The surface this antibody covers is mostly helix, mixing charged and hydrophobic side chains, with a few strand residues alongside. It belongs to a Eubacteriales protein containing a transcriptional coactivator p15 (PC4) C-terminal domain.

Target: MAQTQFEIVRHLHSFPIVEGAKYQKEVNLVSWYGKEPKYDIRGWSEEQGYKKPGRGISLSEEEFRELISIGEDLLY

Starting antibody Fv: VH: QVQLQETGGGLVQPGASMKLSCKASGFTEPVNRVYWVRQRPGQGLEWVAWINLQRGIYDYNDKVKGRATITRDTSSNTAYLQMSSLTSEDTAVYYCARFIGKEGYWGQGTTVTVSS VL: DIVLTQTPLTLPVSPGQRATISCRASQSIEEFGLNDFQWYQQKPGQPPKLLVYWVSKLASGVPARFSGSGSGTDFTLTIHPVEPEDFATYFCQQRLGLRTTFGGGTKLEIK

Folding the sequences together gives this model.
């Protein structure tokens, strides 16, 4: 198997830890399988010092900008 | 076509009040946040207030807080800006605008002149 | 509120030349690795017209001679080559959060 499943190129934000949860949701720039980094909203866990990806979504820069814009317009 | 249309400008005396209207039409999605932005003669642009037409949440620039009231009529997609205790510093073209994603929509503006 | 300072206030250029307009924010506007930053063109008697959004993206119908760049606190609009219809006033805008602010303007004038 090709070796590098993911690389967190830049950590952007961690959501508050939910008591009892195995995963913490984060926003990162992530390179999957050596591809160009994309915005990634995903739960992460840590086992034996290694970070493991949970469920989430990978967004292009344009998709992420649209998400932010739509969210602000809807809520505020 | 997508439009923002301002009305309510005119000549007012110092100390008086004004009420401006911004009607949004032609948008395919519900109109949420609308800004009032003003431009003094020969000057730059300054946000005055914003309101979310659906949620009724709003805020004011600190420079007009206490003198401004922003309201809405959701059924007509209209925002209203009322300001009191007007001074010559309030003389400007008042635009309504929507800043969403890759779009910056502006109305034609309505001119308020506070004569001395 | 975040203050945007544009330089120069007036920029004389000849048609065919390059114009470079700078805008500096009083603090970084970066959020999630992104900068929500715009440039507008305004001609007398008209509302502002969107030229560039999200730092470097051209609005619909804007010719490729316009370009934007920058990040954090420093942003630039470049026009090359300048055409006769480009003489106008240009404003920058930041949209970090809900308290949007604008630069004071740069008047592009024929030299």
């Amino acid at each position: 198997m090709a070796q590098t499943q993911f690389e967190i190129v830049r950590h952007l934000h961690s959501f508050p830890i939910v008591e009892g949860a195995k995963y913490q949701k984060e926003v990162n720039l992530v390179s999957w399988y050596g591809k160009e980094p994309k915005y990634d909203i995903r739960g992460w866990s840590e086992e034996q010092g290694y970070k493991k990806p949970g469920r989430g979504i990978s967004l292009s820069e344009e998709e992420f900008r649209e998400l932010i814009s739509i969210g602000e317009d809807l809520l505020y | 076509q997508v439009q923002l249309q301002e009305t309510g400008g005119g000549l007012v005396q110092p100390g008086a009040s004004m009420k401006l209207s911004c009607k949004a039409s032609g948008f395919t999605e519900p109109v949420n946040r609308v800004y009032w932005v003003r431009q003094r003669p020969g000057q730059g642009l300054e946000w005055v207030a914003w309101i979310n037409l659906q949620r009724g949440i709003y805020d004011y620039n600190d420079k007009v807080k206490g003198r401004a009231t922003i309201t809405r009529d959701t059924s007509s997609n209209t925002a209203y800006l009322q300001m009191s205790s007007l001074t010559s510093e309030d003389t400007a073209v008042y635009y309504c605008a929507r800043f969403i994603g890759k779009e910056g929509y502006w109305g034609q503006g309505t001119t308020v002149t506070v004569s001395s | 509120d975040i203050v945007l300072t544009q330089t120069p206030l007036t920029l004389p250029v000849s048609p065919g030349q390059r114009a470079t307009i700078s805008c500096r924010a009083s603090q970084s506007i970066e959020e999630f690795g992104l900068n929500d930053f715009q440039w507008y063109q305004q001609k007398p008697g008209q509302p502002p017209k969107l030229l560039v959004y999200w730092v470097s993206k051209l609005a619909s119908g804007v010719p490729a001679r316009f370009s934007g760049s920058g990040s954090g606190t420093d942003f630039t609009l470049t026009i090359h080559p300048v055409e006769p219809e480009d003489f106008a006033t240009y404003f920058c805008q930041q949209r970090l959060g809900l308290r949007t602010t604008f630069g004071g303007g740069t008047k592009l004038e024929i030299k």

All structures and binding effects here are computed, not measured. H: and L: mark the antibody's heavy and light chains, each numbered sequentially; unprefixed residues are the target's. Each design is built on and compared with the template, the best design so far.

Q: Does predicted binding survive H:R98K, H:I100L and L:F32Q intact?

A: Yes, about intact. In CDR-H3, lysine keeps the salt bridge to D73, and leucine touches S69 as well as D73. In CDR-L1, glutamine loses the phenylalanine's packing on L12 and F64 and its backbone hydrogen bond to Y39. Gains may offset losses, and the template stays.

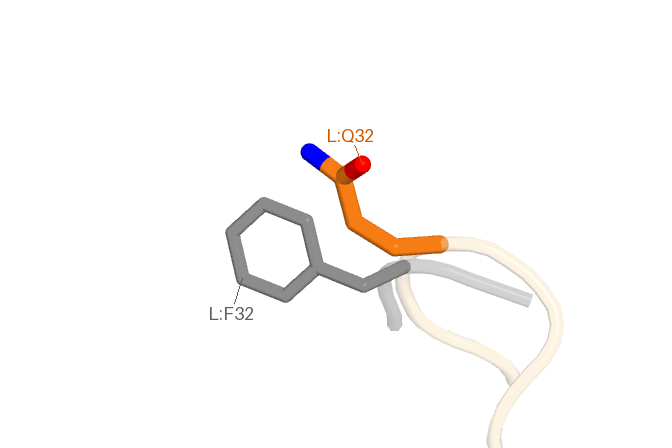
L:F32Q with the old binder overlaid on the new pose, old side chain gray and new orange; target residues, blue elsewhere, are too distant to draw. Throughout, dashed lines are the polar contacts of just the one model drawn; the discussion ignores those that don't recur across predictions.

Q: What is the expected effect of H:R33H, L:F32L and L:L34G?

A: Diminished binding, with no reliable pose. H:R33 hydrogen-bonds to E72 and D73, while L:L34 rests against Y39, E61, F64 and R65. Shrinking both L: side chains plausibly leaves the patch around F64 uncovered, but no single mutation can be blamed.

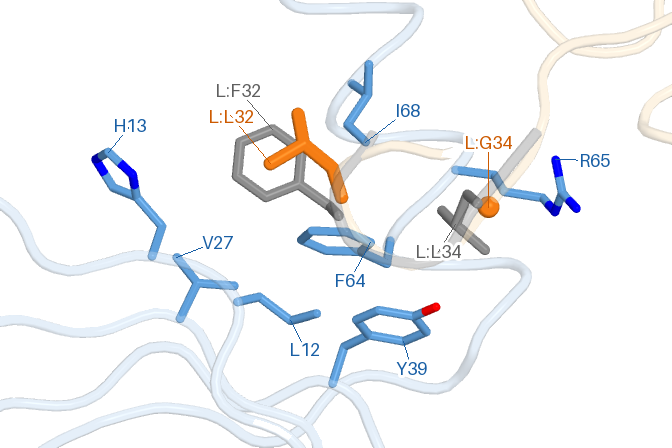
L:F32L and L:L34G overlaid on the template's pose, near L12, Y39, F64 and R65.

Q: Where does H:I100F stand relative to the template?

A: Level, by prediction. The larger ring extends contact from D73 to S69 and I70, and H:K102 gains salt bridges to E62 and E66. The extra contacts bring no clear advantage, so the mutation is set aside.

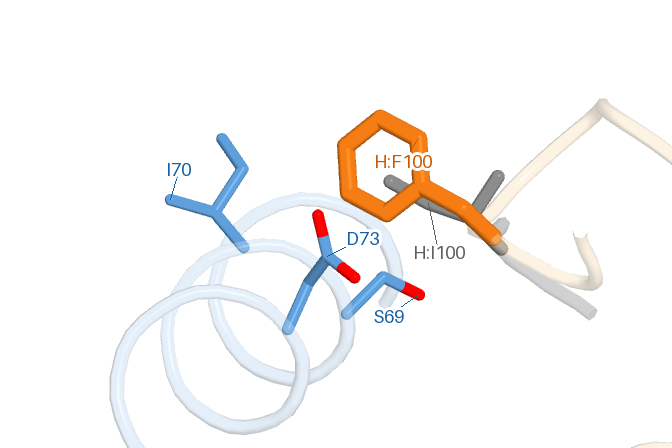
H:I100F beside S69, I70 and D73.

Q: Is predicted binding diminished by H:N32G, H:N52D and L:L98K?

A: Yes, and the pose becomes uncertain. Glycine removes a CDR-H1 side chain that hydrogen-bonds to D73. Aspartate puts negative charge where H:N52 bonds to the D73 backbone, and lysine replaces a leucine lying against Y76. Any of these could contribute.

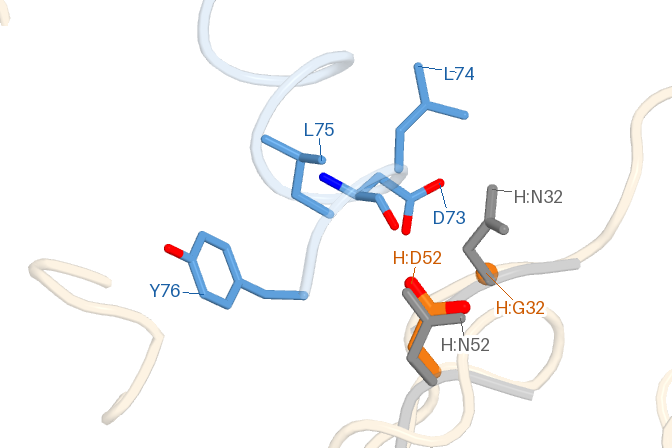
H:N52D and H:N32G overlaid on the template's pose, near D73 through Y76.

Q: Are H:I57L, H:G101P and L:W54D a gain, a loss or neutral?

A: A predicted loss, without a dependable pose. H:I57 only grazes L75 and Y76, but H:G101 hydrogen-bonds to S69 through its backbone, and proline has no backbone NH. Aspartate replaces a ring lying on E62 and R65, and may be repelled by E62.

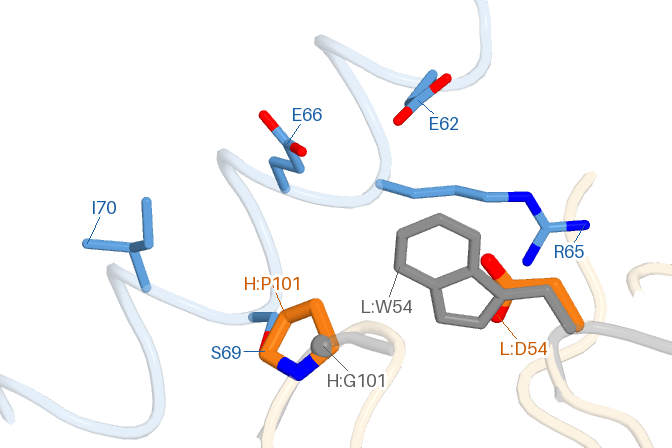
H:G101P and L:W54D overlaid on the template's pose, near E62, R65 and S69.

Q: Does binding survive H:N52Q intact?

A: No, it is predicted to weaken, and no convincing pose emerges. This CDR-H2 asparagine bonds to the D73 backbone and sits against Y76. Glutamine offers the same amide one carbon farther out, so exact reach probably matters.

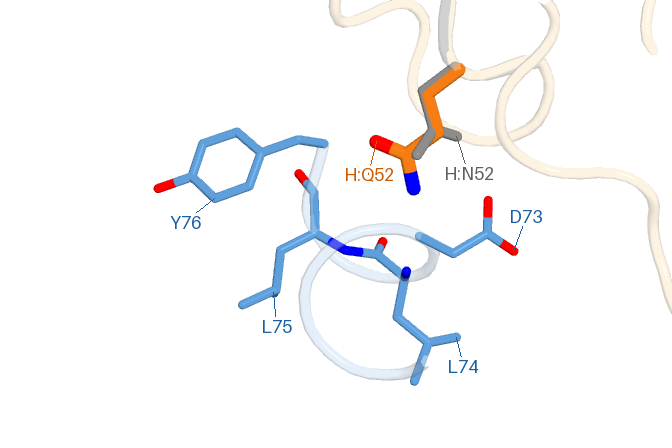
H:N52Q overlaid on the template's pose, near D73 through Y76.

Q: What should we expect from L:L34F?

A: Little change in predicted binding. Of leucine's partners, phenylalanine keeps only R65, and neighboring backbone bonds to Y39 and R65 disappear. New contacts, including a hydrogen bond from L:Y53 to E62, may compensate. Leucine stays.

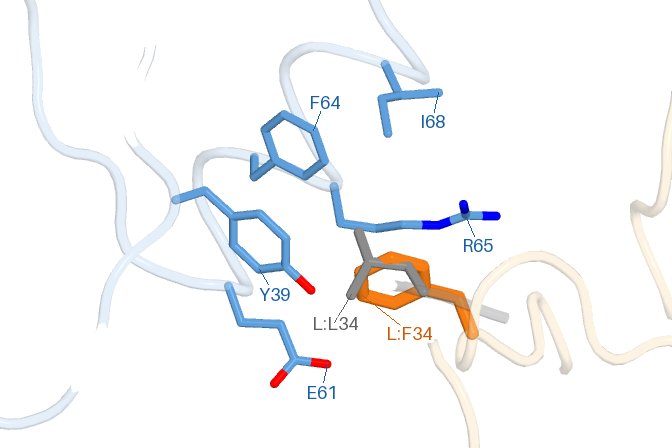
L:L34F beside Y39, E61, F64 and R65.

Q: Where does L:W54Y stand against the template?

A: Level in the prediction, so tryptophan remains. The smaller CDR-L2 ring keeps R65 but leaves E62, and L:N35 loses its backbone bond to R65. An aromatic face against the arginine may be enough.

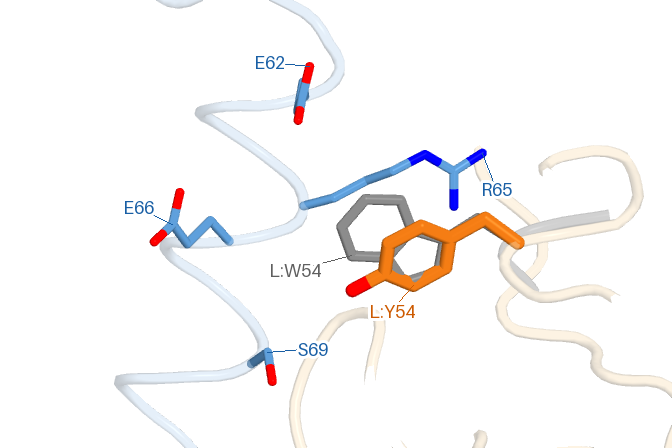
L:W54Y beside E62, R65, E66 and S69.

Q: Is binding diminished by H:W50I, L:G97H and L:L98E?

A: Yes, by prediction, and the pose is unreliable. H:W50 and L:L98 both lie against Y76; one shrinks and the other becomes charged. Histidine adds bulk where CDR-L3 skims E72. Poorer cover for Y76 is one possible cause.

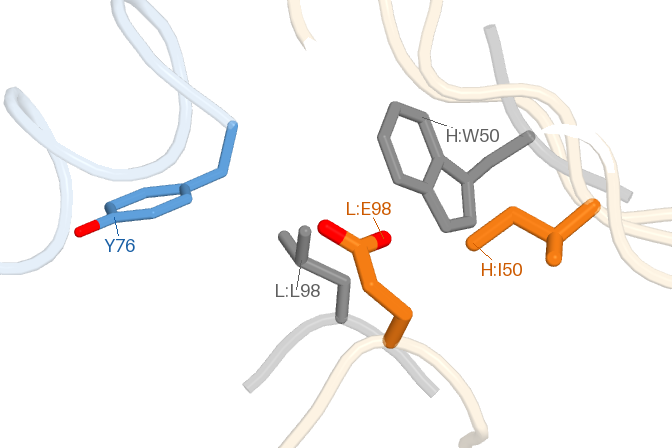
L:L98E and H:W50I beside Y76.

Q: Is H:R55K a gain, a loss or neutral?

A: Neutral, as modelled. Arginine packs against L75 and bonds to its backbone, whereas lysine only brushes L74 and L75. That bond seems dispensable, though the template keeps arginine.

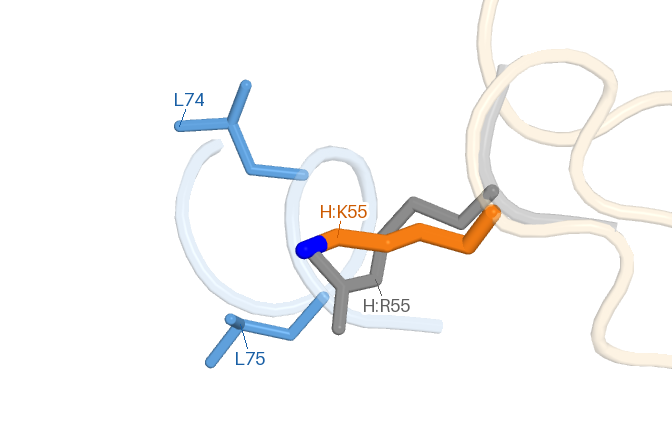
H:R55K beside L74 and L75.

Q: Does binding survive L:N35H intact?

A: Yes, and it is predicted to improve, making this the new template. Both residues bond to R65 through their CDR-L1 backbone, so the contacts do not explain the gain.

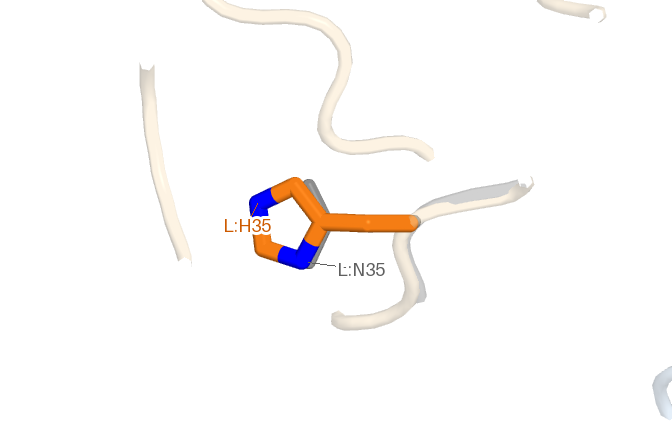
L:N35H, with no target residue close enough to draw.

Q: What is the expected effect of L:E31T, L:W54Q and L:G97K?

A: Weaker binding, with no trustworthy pose. L:E31 and L:G97 hardly reach I68 and E72, respectively, while L:W54 lies on R65. Losing that ring is a suspect, since tyrosine is tolerated and aspartate also appears in a weaker design, but the companion mutations leave doubt.

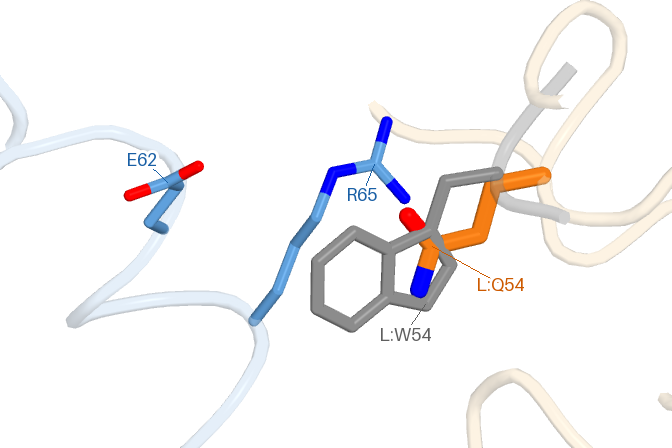
L:W54Q beside E62 and R65.

Q: Where does the design with H:I100F, H:G101A and L:G33A stand?

A: Far ahead in predicted binding, and it becomes the template. Phenylalanine adds I70 to its D73 contact, L:A33 now packs against R10, and H:K102 pairs with E62. H:A101 only grazes S69, where glycine made a hydrogen bond. Since H:I100F alone was level earlier, the alanines or the combination probably matter, perhaps by stiffening the loops.

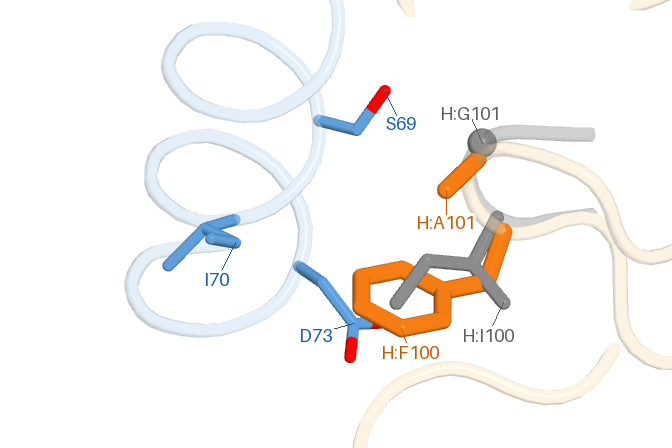
H:I100F and H:G101A beside S69, I70 and D73.

Q: Is binding diminished by H:N32Y, L:E31F and L:A59E?

A: No, it is predicted to be enhanced, and all three carry forward. Tyrosine gives up the hydrogen bond to D73 but still packs on D73 and L74. L:F31 gives I68 a hydrophobic partner, while L:E59 makes no lasting contact. H:R33 leaves E72 for a salt bridge with D73 and a bond to the Y76 backbone, and H:R55 adds one to the L74 backbone. The credit cannot be divided.

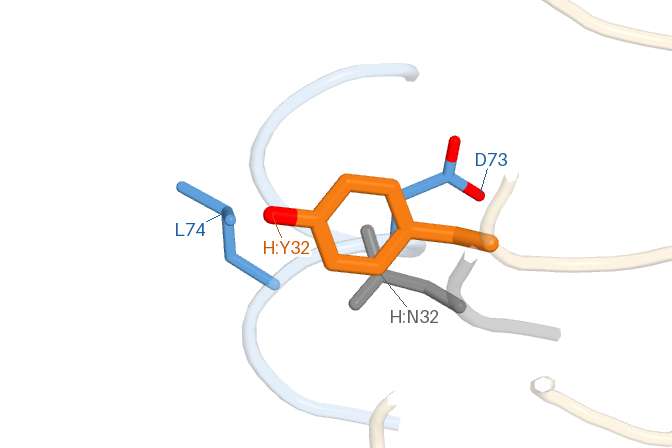
H:N32Y beside D73 and L74.

Q: Are H:R33L, H:A101S and L:A33L a gain, a loss or neutral?

A: Neutral by prediction, leaving the template unchanged. H:L33 trades the D73 salt bridge for packing on E72 and D73. Serine adds E66 and keeps the backbone bond to S69 that alanine makes in this template. L:L33 spreads from R10 to L12 and L29, but L:E30 loses its salt bridge to R10. Added packing may balance the lost charge pairs.

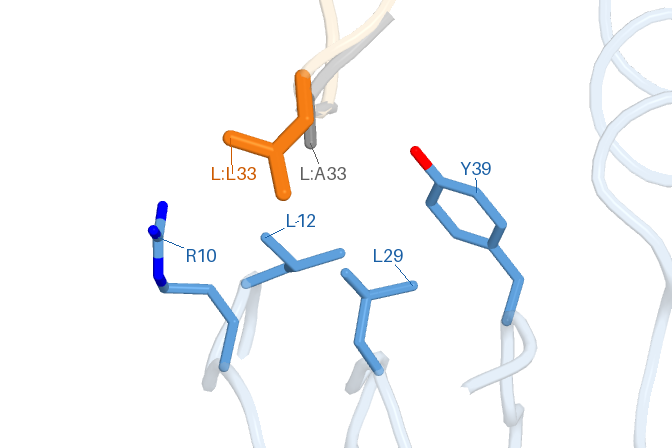
L:A33L beside R10, L12, L29 and Y39.

Q: Does binding survive H:R33L, L:E30D and L:L34I intact?

A: No, it is predicted to weaken. H:L33 again forfeits the D73 salt bridge, the shorter aspartate scarcely reaches R10, and isoleucine loses F64. Both salt bridges also vanish in the preceding design, so the difference may be the lost F64 contact or the lack of compensating packing.

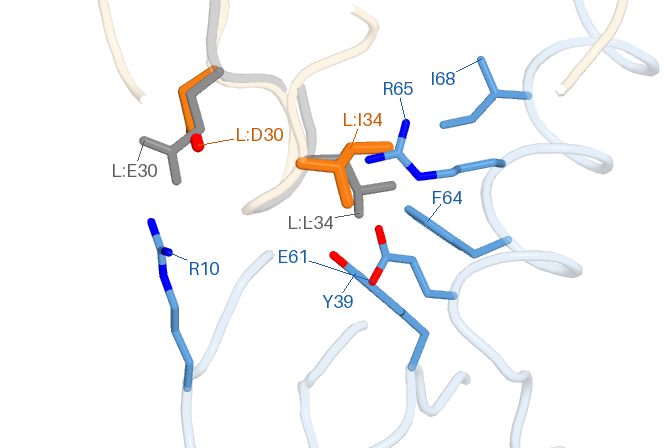
L:L34I and L:E30D beside R10, Y39, E61, F64 and R65.

The best design carries H:N32Y, H:I100F, H:G101A, L:E31F, L:G33A, L:N35H and L:A59E. Its predicted binding is far better than the start's, with moderate confidence in the interface.

Final design: VH: QVQLQETGGGLVQPGASMKLSCKASGFTEPVYRVYWVRQRPGQGLEWVAWINLQRGIYDYNDKVKGRATITRDTSSNTAYLQMSSLTSEDTAVYYCARFFAKEGYWGQGTTVTVSS VL: DIVLTQTPLTLPVSPGQRATISCRASQSIEFFALHDFQWYQQKPGQPPKLLVYWVSKLESGVPARFSGSGSGTDFTLTIHPVEPEDFATYFCQQRLGLRTTFGGGTKLEIK

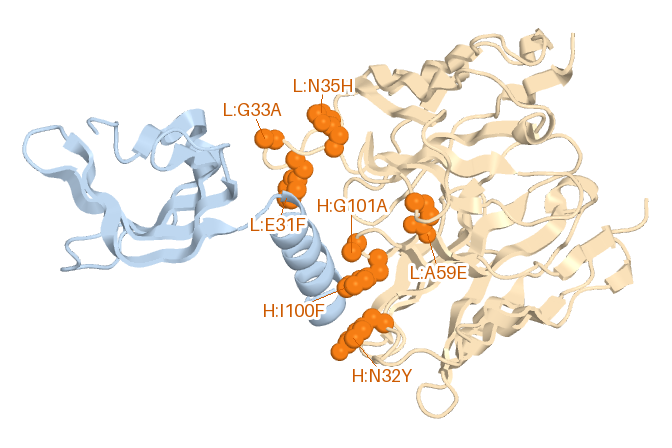
The final complex, target pale blue and binder pale orange, with changed side chains as orange spheres.

What does this target want? Around D73, the predictions favor positive charge at H:98 and H:33, asparagine at H:52, and rings at H:32 and H:100 covering L74 and I70. Across L12, Y39, F64 and I68, they favor hydrophobic cover from L:F31, L:F32 and L:L34, with L:E30 reaching R10. They also favor an aromatic at L:54 against R65, histidine at L:35, and alanines at H:101 and L:33, though the alanines are only tested with other mutations.

The clearest thing to avoid is lengthening H:N52 to glutamine. On evidence from combined mutations only, the predictions also discourage proline at H:101, a polar, nonaromatic residue at L:54, shrinking the side chains over F64, and replacing the hydrophobic residues around Y76 with smaller or charged ones.